# Side-chain variants of a minibinder against a Clostridium putative phosphodiesterase

The site on this putative phosphodiesterase from Clostridium posed a problem of mixed chemistry. It consisted mostly of loops, where methionine, leucine, isoleucine and tyrosine lay among histidines, charged side chains and exposed backbone. A binder had to cover the nonpolar surface while accommodating polar groups that would otherwise interact with water.

Target sequence, possibly one domain of the protein: MNKKLFLITGDTHGDLNLIRFKKAKELNPDYLIVTGDFGYIFDGGEDEEKALNEMEKFNFNILFVDGNHENFDLLNKYPITEWNGGLVQKIRNNVIRLRRGEIYTIEGKTFFTFGGAKSIDIYNRFKGINYWEEESPTSEEMQYGIENLKKVNNNVDYIITHTCASSTLKEIMKYFFDDDLSTYFEFLKHNYNIKFKTWYFGHLHYDIKINEKEVCLYKNILELK

Starting design, an 80-residue minibinder: RRRYRFPVPESIDVSSKDFISFAITLTIMLGIDYDEETEELFFYLDFLELAPGFPQSILDLYPEDLRELFRDFVEFARSL

Structure prediction before any mutation:
């Protein structure tokens, strides 16, 4: 029986030297999952295209959810296709955007994915240049996620998001503001009784295990468990 | 844009829950990141435009050593 190796990490922020991916390669993975703020589909320039072409040369699949620092005008140009039981956008053959509210079955493991986050520093950003309204989820995306979770009796192996539920933030922050997405994840966690092994997220620029089942990632590369 | 670094004093327990909460709050509200490997704050001077809006009531949630760290950090940034 060949076991597939899944690695997971946080915000890569478009590092053109691909340091995170080169470190992951040393572990010989089959999959590397990025918990949002991927950052290689932002200005659409020559350097970003070159970075994506270099990623295509890796012999593993790079999967990412969207964060709050993605160019959605560029991202939306990639065609939607079916992959492992859900809808994705393939940036390259092995560089794959996982979409909001989808459930994938990858190597016998089930994943619920839901990217996006609200940016606090919106006043320093300009719409269509470094800010897009699509960073925040729509009610249709949220309902789509609920409908898909019902099909699997609210039971998945892994949840991959960029940000996290309100109660999760309360475990580590003295001050925070709820938004539509943190409230939605709170509903999934406590009102819909979603079952999962581990919920991975990023966004906070910190590597910390919040509790027994919720892990925040930034620069660490962990084996999916 | 130029990025600067400010070392967190060794007297600060960077593994404490208070520090972790503080560091994440600085990231979310001011764009000031903490480098866990070097134990440094790193930042662009742009945050000084946001710092006047950073409420004292939030700082008051933290122990004196972290409030002093913030004051020293802002003073350092203003000297640049």
């Amino acid at each position: 029986m060949n076991k597939k190796l899944f690695l997971i990490t946080g915000d890569t922020h478009g590092d053109l030297n691909l340091i995170r991916f080169k470190k992951a390669k040393e572990l010989n993975p089959d999959y590397l999952i990025v918990t949002g703020d991927f950052g290689y589909i932002f200005d659409g320039g020559e350097d970003e295209e070159k970075a994506l072409n270099e990623m295509e040369k890796f012999n593993f699949n790079i999967l990412f959810v969207d964060g709050n620092h993605e160019n959605f005008d560029l991202l939306n140009k990639y065609p939607i296709t079916e992959w492992n039981g859900g809808l994705v956008q393939k940036i390259r053959n092995n560089v794959i955007r996982l979409r909001r509210g989808e459930i994938y079955t990858i190597e016998g493991k089930t994943f619920f994915t839901f990217g996006g986050a609200k940016s606090i520093d919106i006043y320093n950003r300009f719409k269509g240049i470094n800010y897009w309204e699509e960073e925040s989820p729509t009610s249709e995306e949220m309902q789509y996620g609920i409908e898909n979770l019902k099909k699997v009796n609210n039971n998945v192996d892994y949840i991959i998001t960029h940000t996290c539920a309100s109660s999760t933030l309360k475990e580590i922050m003295k001050y925070f503001f709820d938004d539509d997405l943190s409230t939605y994840f709170e509903f999934l966690k406590h009102n819909y009784n979603i079952k999962f092994k581990t919920w991975y997220f990023g966004h906070l620029h910190y590597d910390i295990k919040i509790n027994e089942k919720e892990v925040c990632l930034y620069k660490n590369i962990l084996e999916l468990k | 844009r130029r990025r600067y670094r400010f070392p967190v004093p060794e007297s600060i327990d960077v593994s404490s829950k208070d520090f972790i909460s503080f560091a994440i709050t600085l990231t979310i509200m001011l764009g000031i990141d903490y480098d866990e490997e070097t134990e440094e704050l790193f930042f662009y001077l742009d945050f000084l435009e946001l710092a006047p809006g950073f409420p004292q009531s939030i700082l008051d949630l933290y122990p004196e050593d972290l409030r002093e760290l913030f004051r020293d950090f802002v003073e350092f940034a203003r000297s640049l």

All structures and binding effects here were computed, not measured, and may be mistaken. Each variant was built on the working design, meaning the best one so far, and compared with it.

## Variant 1: I28→L

Evaluation of I28→L suggested better binding to the target. In the binder's first helix, isoleucine had rested against target I120 and L204. Leucine kept both and also reached M173. Nearby, binder S21 gained contact with M173 and lost a hydrogen bond to the backbone of target I172. Moving the side-chain branch one carbon outward probably suited the shape of this nonpolar patch. L28 entered the working design.

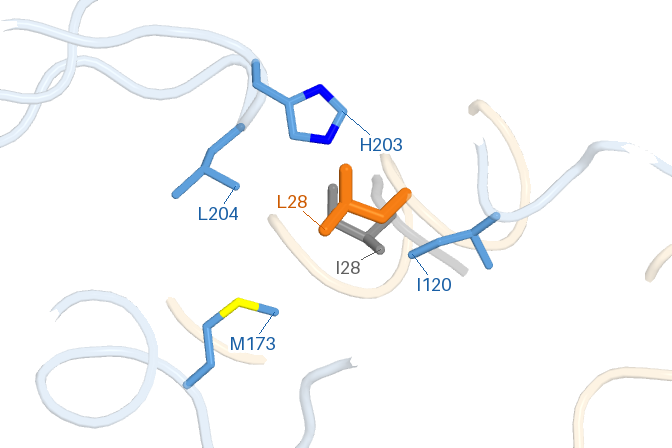
I28→L, with the old side chain in gray, the new one in orange, and target I120, M173, H203 and L204 in blue. Throughout, dashed lines are the polar contacts of just the one model drawn; the discussion ignores those that don't recur across predictions.

## Variant 2: E36→I and L50→Q

Were the binder to take on E36→I and L50→Q, the predicted result would be essentially no change in binding. The loop glutamate had touched target Y206 and hydrogen-bonded to the backbone of D207, close to that residue's negative charge. Isoleucine kept only the Y206 contact, so relief from repulsion may have offset the lost bond.

In helix 2, Q50 gave up leucine's marginal contact with target Y123. Binder L28, M29 and Y34 also lost touch with target M173, Y175 and Y206, respectively. Neither mutation was kept.

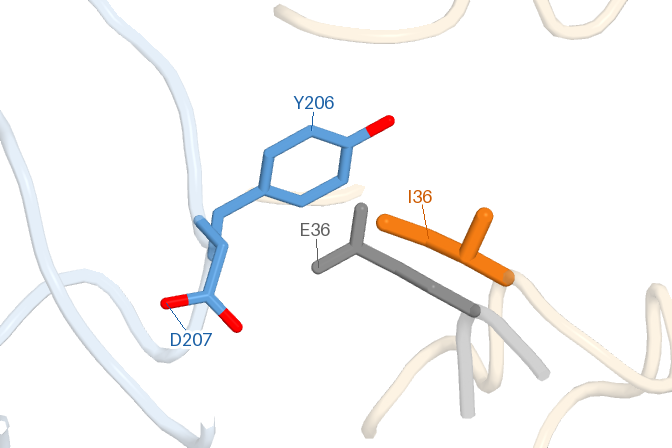
E36→I beside target Y206 and D207.

## Variant 3: E36→Q

The complex with the binder bearing E36→Q was predicted to be far tighter than with the working design. Glutamine preserved the contact with target Y206 and the hydrogen bond to the D207 backbone, and it also settled against D207. An amide offers nearly the shape of a carboxylate without its charge, which likely let this residue hydrogen-bond beside the aspartate without being repelled. Q36 was carried forward.

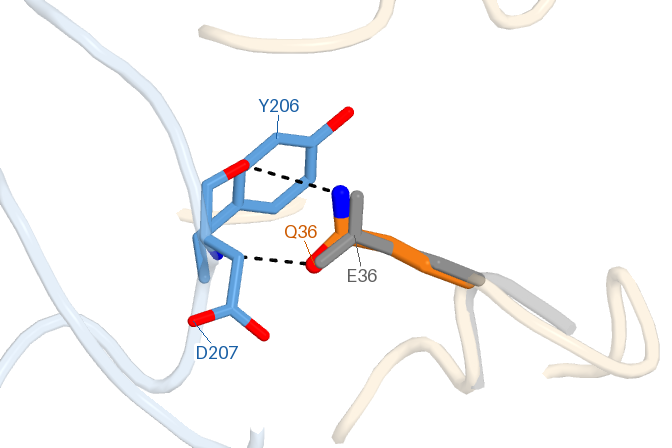
E36→Q with target Y206 and D207.

## Variant 4: L50→Q

For L50→Q alone, computed binding stayed about level with the working design. Binder L50 had been lying against target N124, whereas glutamine found no lasting partner. Elsewhere, binder D33 gained a hydrogen bond to target Y218. Either the leucine contact was worth little or the two changes balanced. L50 stayed.

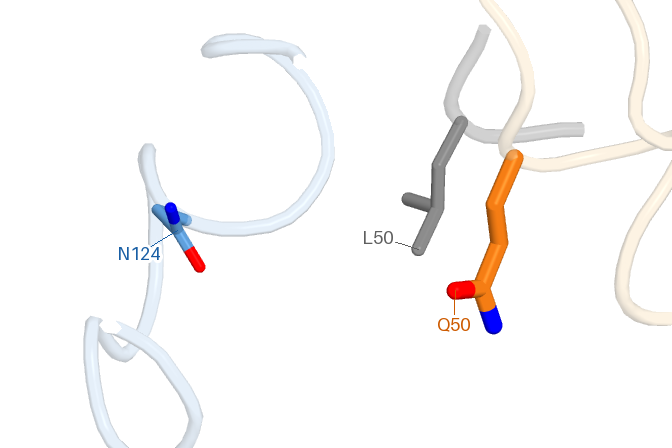
L50→Q near target N124.

## Variant 5: Q36→M and L50→S

Once Q36→M and L50→S were in the sequence, predicted affinity was lower. Methionine still lay against target Y206 and D207 but lacked the hydrogen bond to the D207 backbone, and S50 lost contact with target N124. Since position 50 had already tolerated losing that contact, the missing hydrogen bond was the likelier cause, although neither mutation was tested alone. Both were set aside.

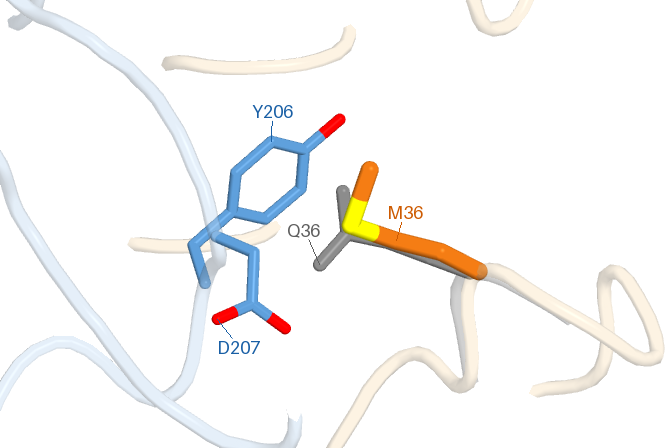
Q36→M next to target Y206 and D207.

## Variant 6: D18→R and S21→Q

Modelling D18→R with S21→Q suggested much poorer binding. Both positions lay in helix 1, facing target K174. D18 had formed a salt bridge with the lysine, and arginine put a positive charge beside it instead. S21 had touched target M173 and hydrogen-bonded to the K174 backbone, while the longer glutamine leaned on I172 and K174 without that bond. Either change could have been costly, and the working design was left as it was.

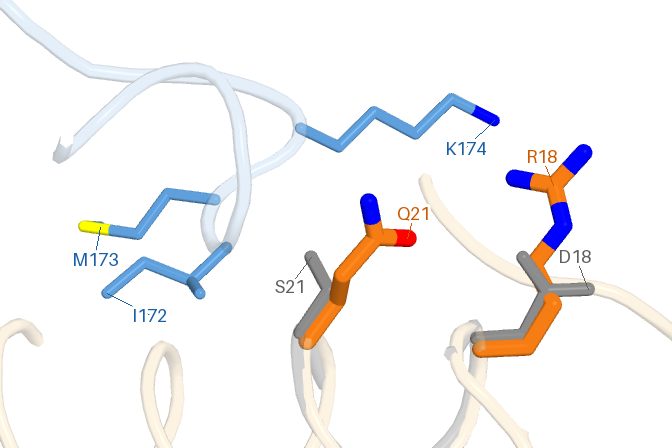
S21→Q and D18→R with target I172, M173 and K174.

## Variant 7: D33→S

Giving the binder D33→S was expected to weaken binding. From strand 2, the aspartate had rested against target H205 and formed a hydrogen bond with it. Serine made no stable contact with the target. It can also hydrogen-bond, but was probably too short to reach the histidine. D33 was retained.

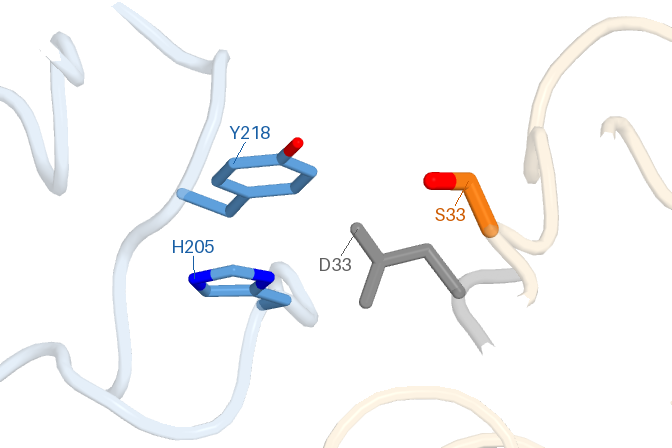
D33→S with target H205 and Y218.

## Variant 8: F47→L

The modelled complex bearing F47→L was about as tight as that of the working design. Neither phenylalanine nor leucine at this helix 2 position engaged the target consistently, so the exchange of nonpolar side chains probably left the interface undisturbed. The mutation was not adopted.

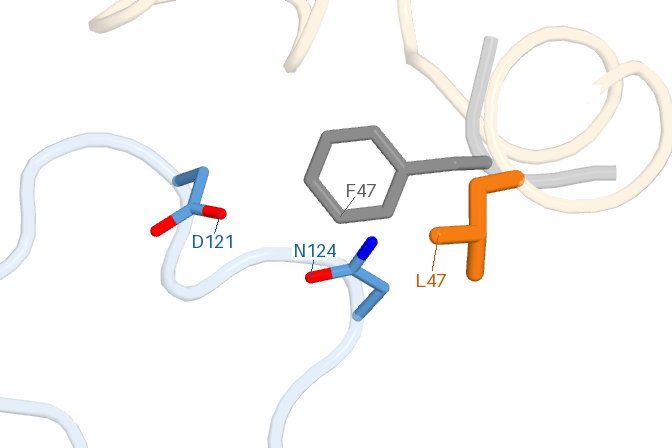
F47→L, shown with target D121 and N124.

## Variant 9: D18→L

With D18→L, predicted binding deteriorated relative to the working design. Leucine still touched target K174 but could not form the aspartate's salt bridge, and the backbone of binder L61 lost its hydrogen bond to the same lysine. A new hydrogen bond from binder D33 to target Y218 did not make up the difference. Nonpolar contact appeared to be a poor substitute for charge pairing here, and D18 remained.

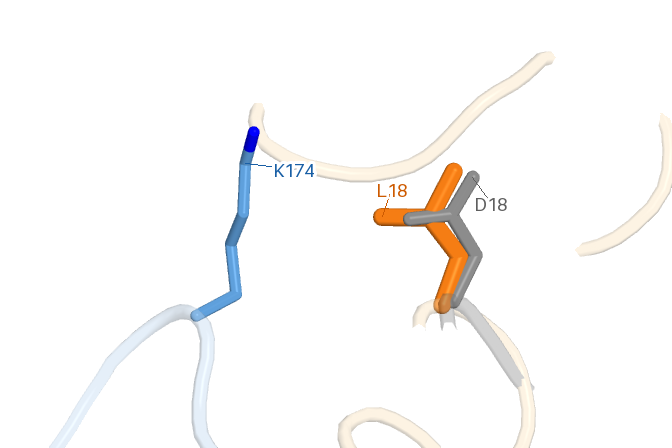
D18→L beside target K174.

## Variant 10: A23→R and I58→M

After A23→R and I58→M were introduced, computed affinity was far lower. In helix 1, alanine had only grazed target Y206, while arginine hydrogen-bonded to the backbone of L204 and H205. In helix 3, methionine kept isoleucine's contact with target Y175 and added F177. Binder S21 also gained contact with target K174, and binder D33 a hydrogen bond to Y218.

Against these gains, binder I20 parted from target I208, binder Y34 parted from Y206, and binder Q36 lost its hydrogen bond to the D207 backbone. Making room for the new side chains may have displaced more valuable interactions, though the two effects were not separated. Neither mutation was carried forward.

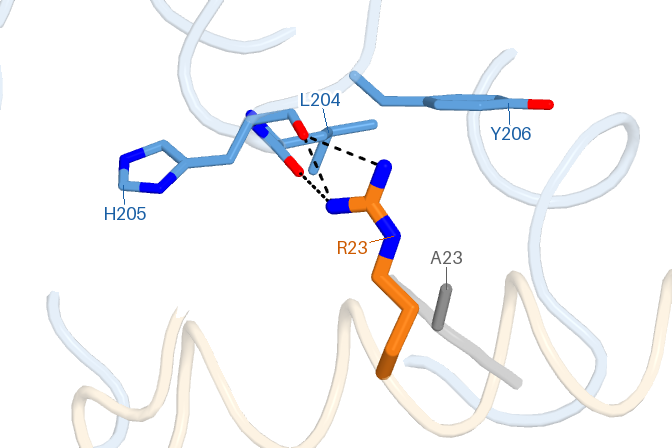
A23→R with target L204, H205 and Y206.

## Variant 11: D33→R

Evaluation of D33→R pointed to poorer predicted binding. Arginine merely brushed target H205, losing the aspartate's close contact and hydrogen bond. Together with the serine variant, this suggested that the histidine was best met by a hydrogen-bond acceptor of about aspartate's length. The working design kept D33.

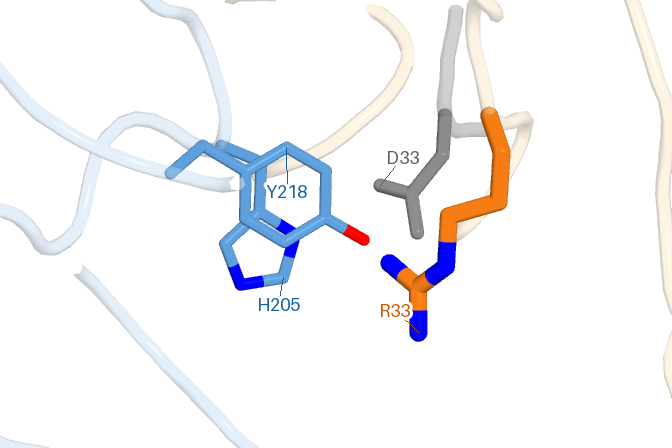
D33→R near target H205 and Y218.

## Variant 12: F42→E and L61→A

Were the binder to take on F42→E and L61→A, the expected result would be an improvement in binding. In strand 3, phenylalanine had made no persistent target contact, and glutamate came just within reach of target K219. In helix 3, alanine kept the backbone hydrogen bond to target K174 and the contact with Y175, but no longer pressed against the lysine as leucine had.

A weak attraction to K219 or less crowding around K174 may have helped. The contacts did not clearly explain the gain, and neither mutation could be credited alone. Both joined the working design.

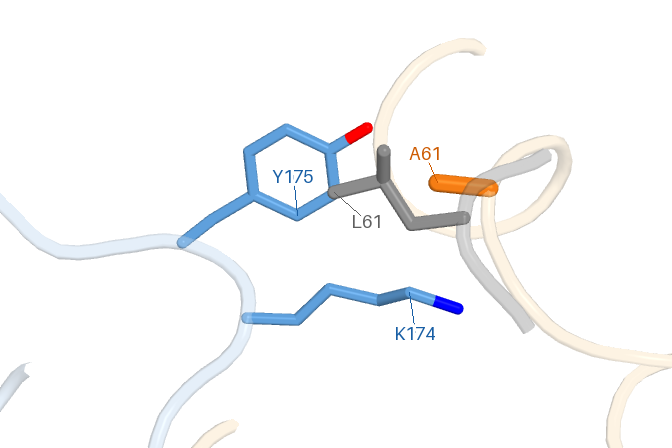
L61→A beside target K174 and Y175.

## Variant 13: I24→W

The complex with the binder bearing I24→W was predicted to be looser than with the working design. Isoleucine in helix 1 had fitted against target M173, L204 and Y206. Tryptophan kept these and extended to L169, I172 and I210, while binder I20 and S21 also reached I172. The added contacts did not account for the outcome, but the large, rigid ring may have fitted only with strain. I24 stayed.

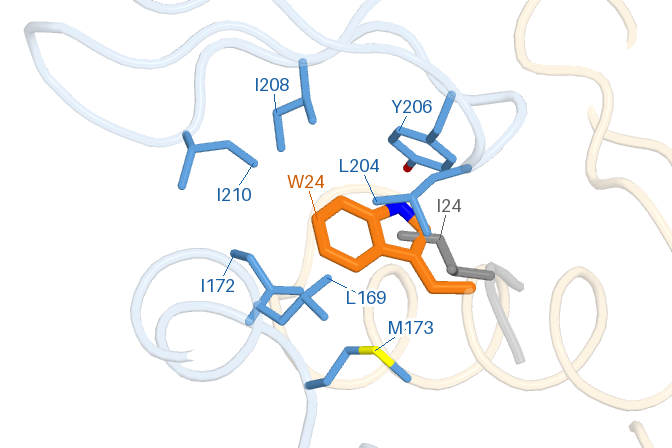
I24→W among target L169, I172, M173, L204, Y206, I208 and I210.

## Variant 14: S21→F

For S21→F, modelled binding deteriorated sharply. Phenylalanine spread across target E171, I172, M173 and K174, and binder A23 gained contact with target Y206, but serine's hydrogen bond to the K174 backbone was gone. As with glutamine earlier, a larger residue had traded that bond for broader contact. The position seemed to suit a small polar group close to the target's main chain, and S21 was kept.

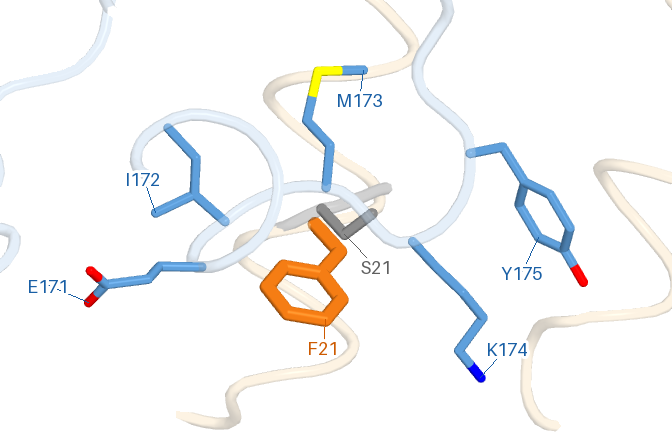
S21→F with target E171, I172, M173, K174 and Y175.

## Variant 15: D18→N and Y62→R

Once D18→N and Y62→R were in place, expected affinity was lower. Asparagine, similar in size to aspartate but neutral, lost the salt bridge to target K174 and held no other contact. In the loop after helix 3, tyrosine had lain against the same lysine, whereas arginine only skimmed target Y175. Both mutations removed a partner of K174, so either could have been responsible. Neither was retained.

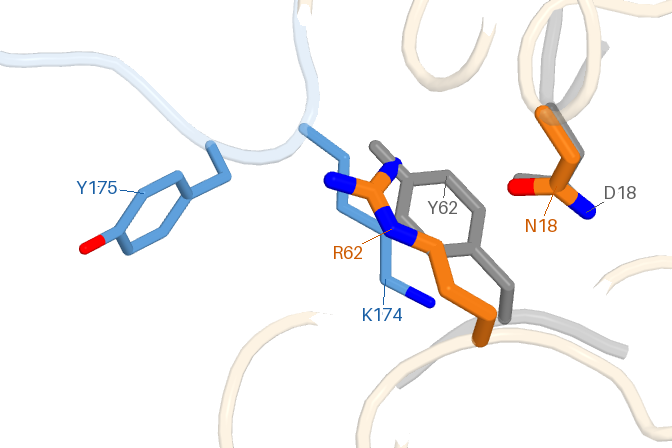
Y62→R and D18→N with target K174 and Y175.

## Variant 16: L30→R and Y62→R

Modelling L30→R with Y62→R suggested far poorer binding. In helix 1, L30 had had no regular target partner, and arginine made only glancing contact with target Y123. R62 lay against target Y175 in place of K174. Binder I20 also lost target I208, and binder D33 no longer nestled against H205. These more distant losses hinted that the binder had shifted on the site. The pair was set aside.

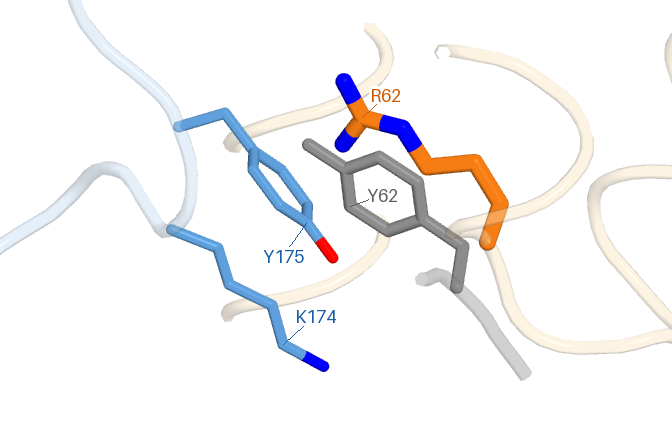
Y62→R, from the variant with L30→R, beside target K174 and Y175.

## Variant 17: Y62→R

Giving the binder Y62→R alone was predicted to weaken binding. Arginine again exchanged target K174 for Y175, binder A61 lost its backbone hydrogen bond to K174, and binder I20 lost contact with target I208. An aromatic ring probably made a better neighbour for the lysine than another positive charge. The loss was milder than in the preceding variant, implying that L30→R had added a cost there. Y62 remained.

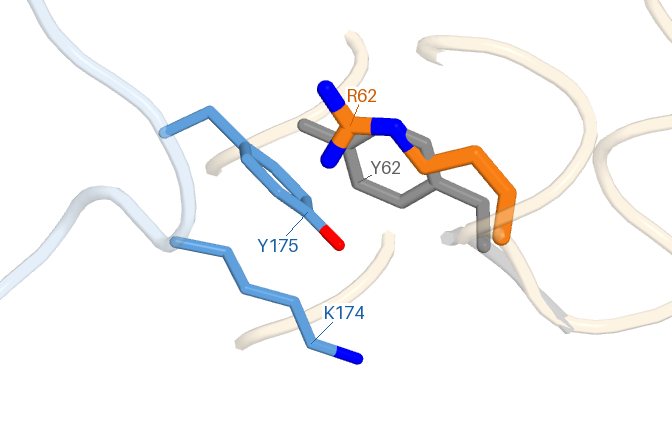
Y62→R as a single mutation, with target K174 and Y175.

## The final design

The best design of the series carried I28→L, E36→Q, F42→E and L61→A. It was predicted to bind far better than the starting design, and its interface was modelled with confidence.

Final sequence: RRRYRFPVPESIDVSSKDFISFAITLTLMLGIDYDQETEELEFYLDFLELAPGFPQSILDAYPEDLRELFRDFVEFARSL

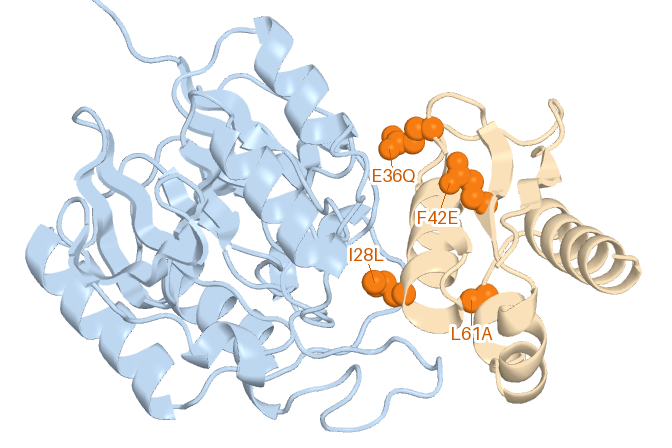
The whole final complex, with the target in pale blue, the binder in pale orange, and the side chains that differ from the start as orange spheres.

## What this target wants from a binder

The predictions favored medium-sized aliphatic side chains along helix 1. Binder I20 covered target Y206 and I208, binder I24 met M173, L204 and Y206, and binder L28 lay against I120, M173, H203 and L204, with binder T27 touching H205 alongside. Fit seemed to matter more than bulk, since leucine outranked isoleucine at position 28 and isoleucine outranked tryptophan at 24.

Around this nonpolar centre, they favored closely matched polar partners. Target K174 was held by a negative charge at binder position 18, a small hydroxyl at 21, the backbone at 61 and an aromatic ring at 62. Target H205 was best served by aspartate at binder position 33, and the D207 backbone by a neutral amide at 36. Binder E42 and A61 were favored as a pair, while positions 47 and 50 tolerated the single mutations tried.

The changes to avoid, by these predictions, were like charges beside target K174 or D207, large residues at binder positions 21 and 24, and side chains that gave up the hydrogen bonds at 21, 33 or 36. Arginine at binder position 23 or 30 was also suspect, although each was seen only in a double mutant.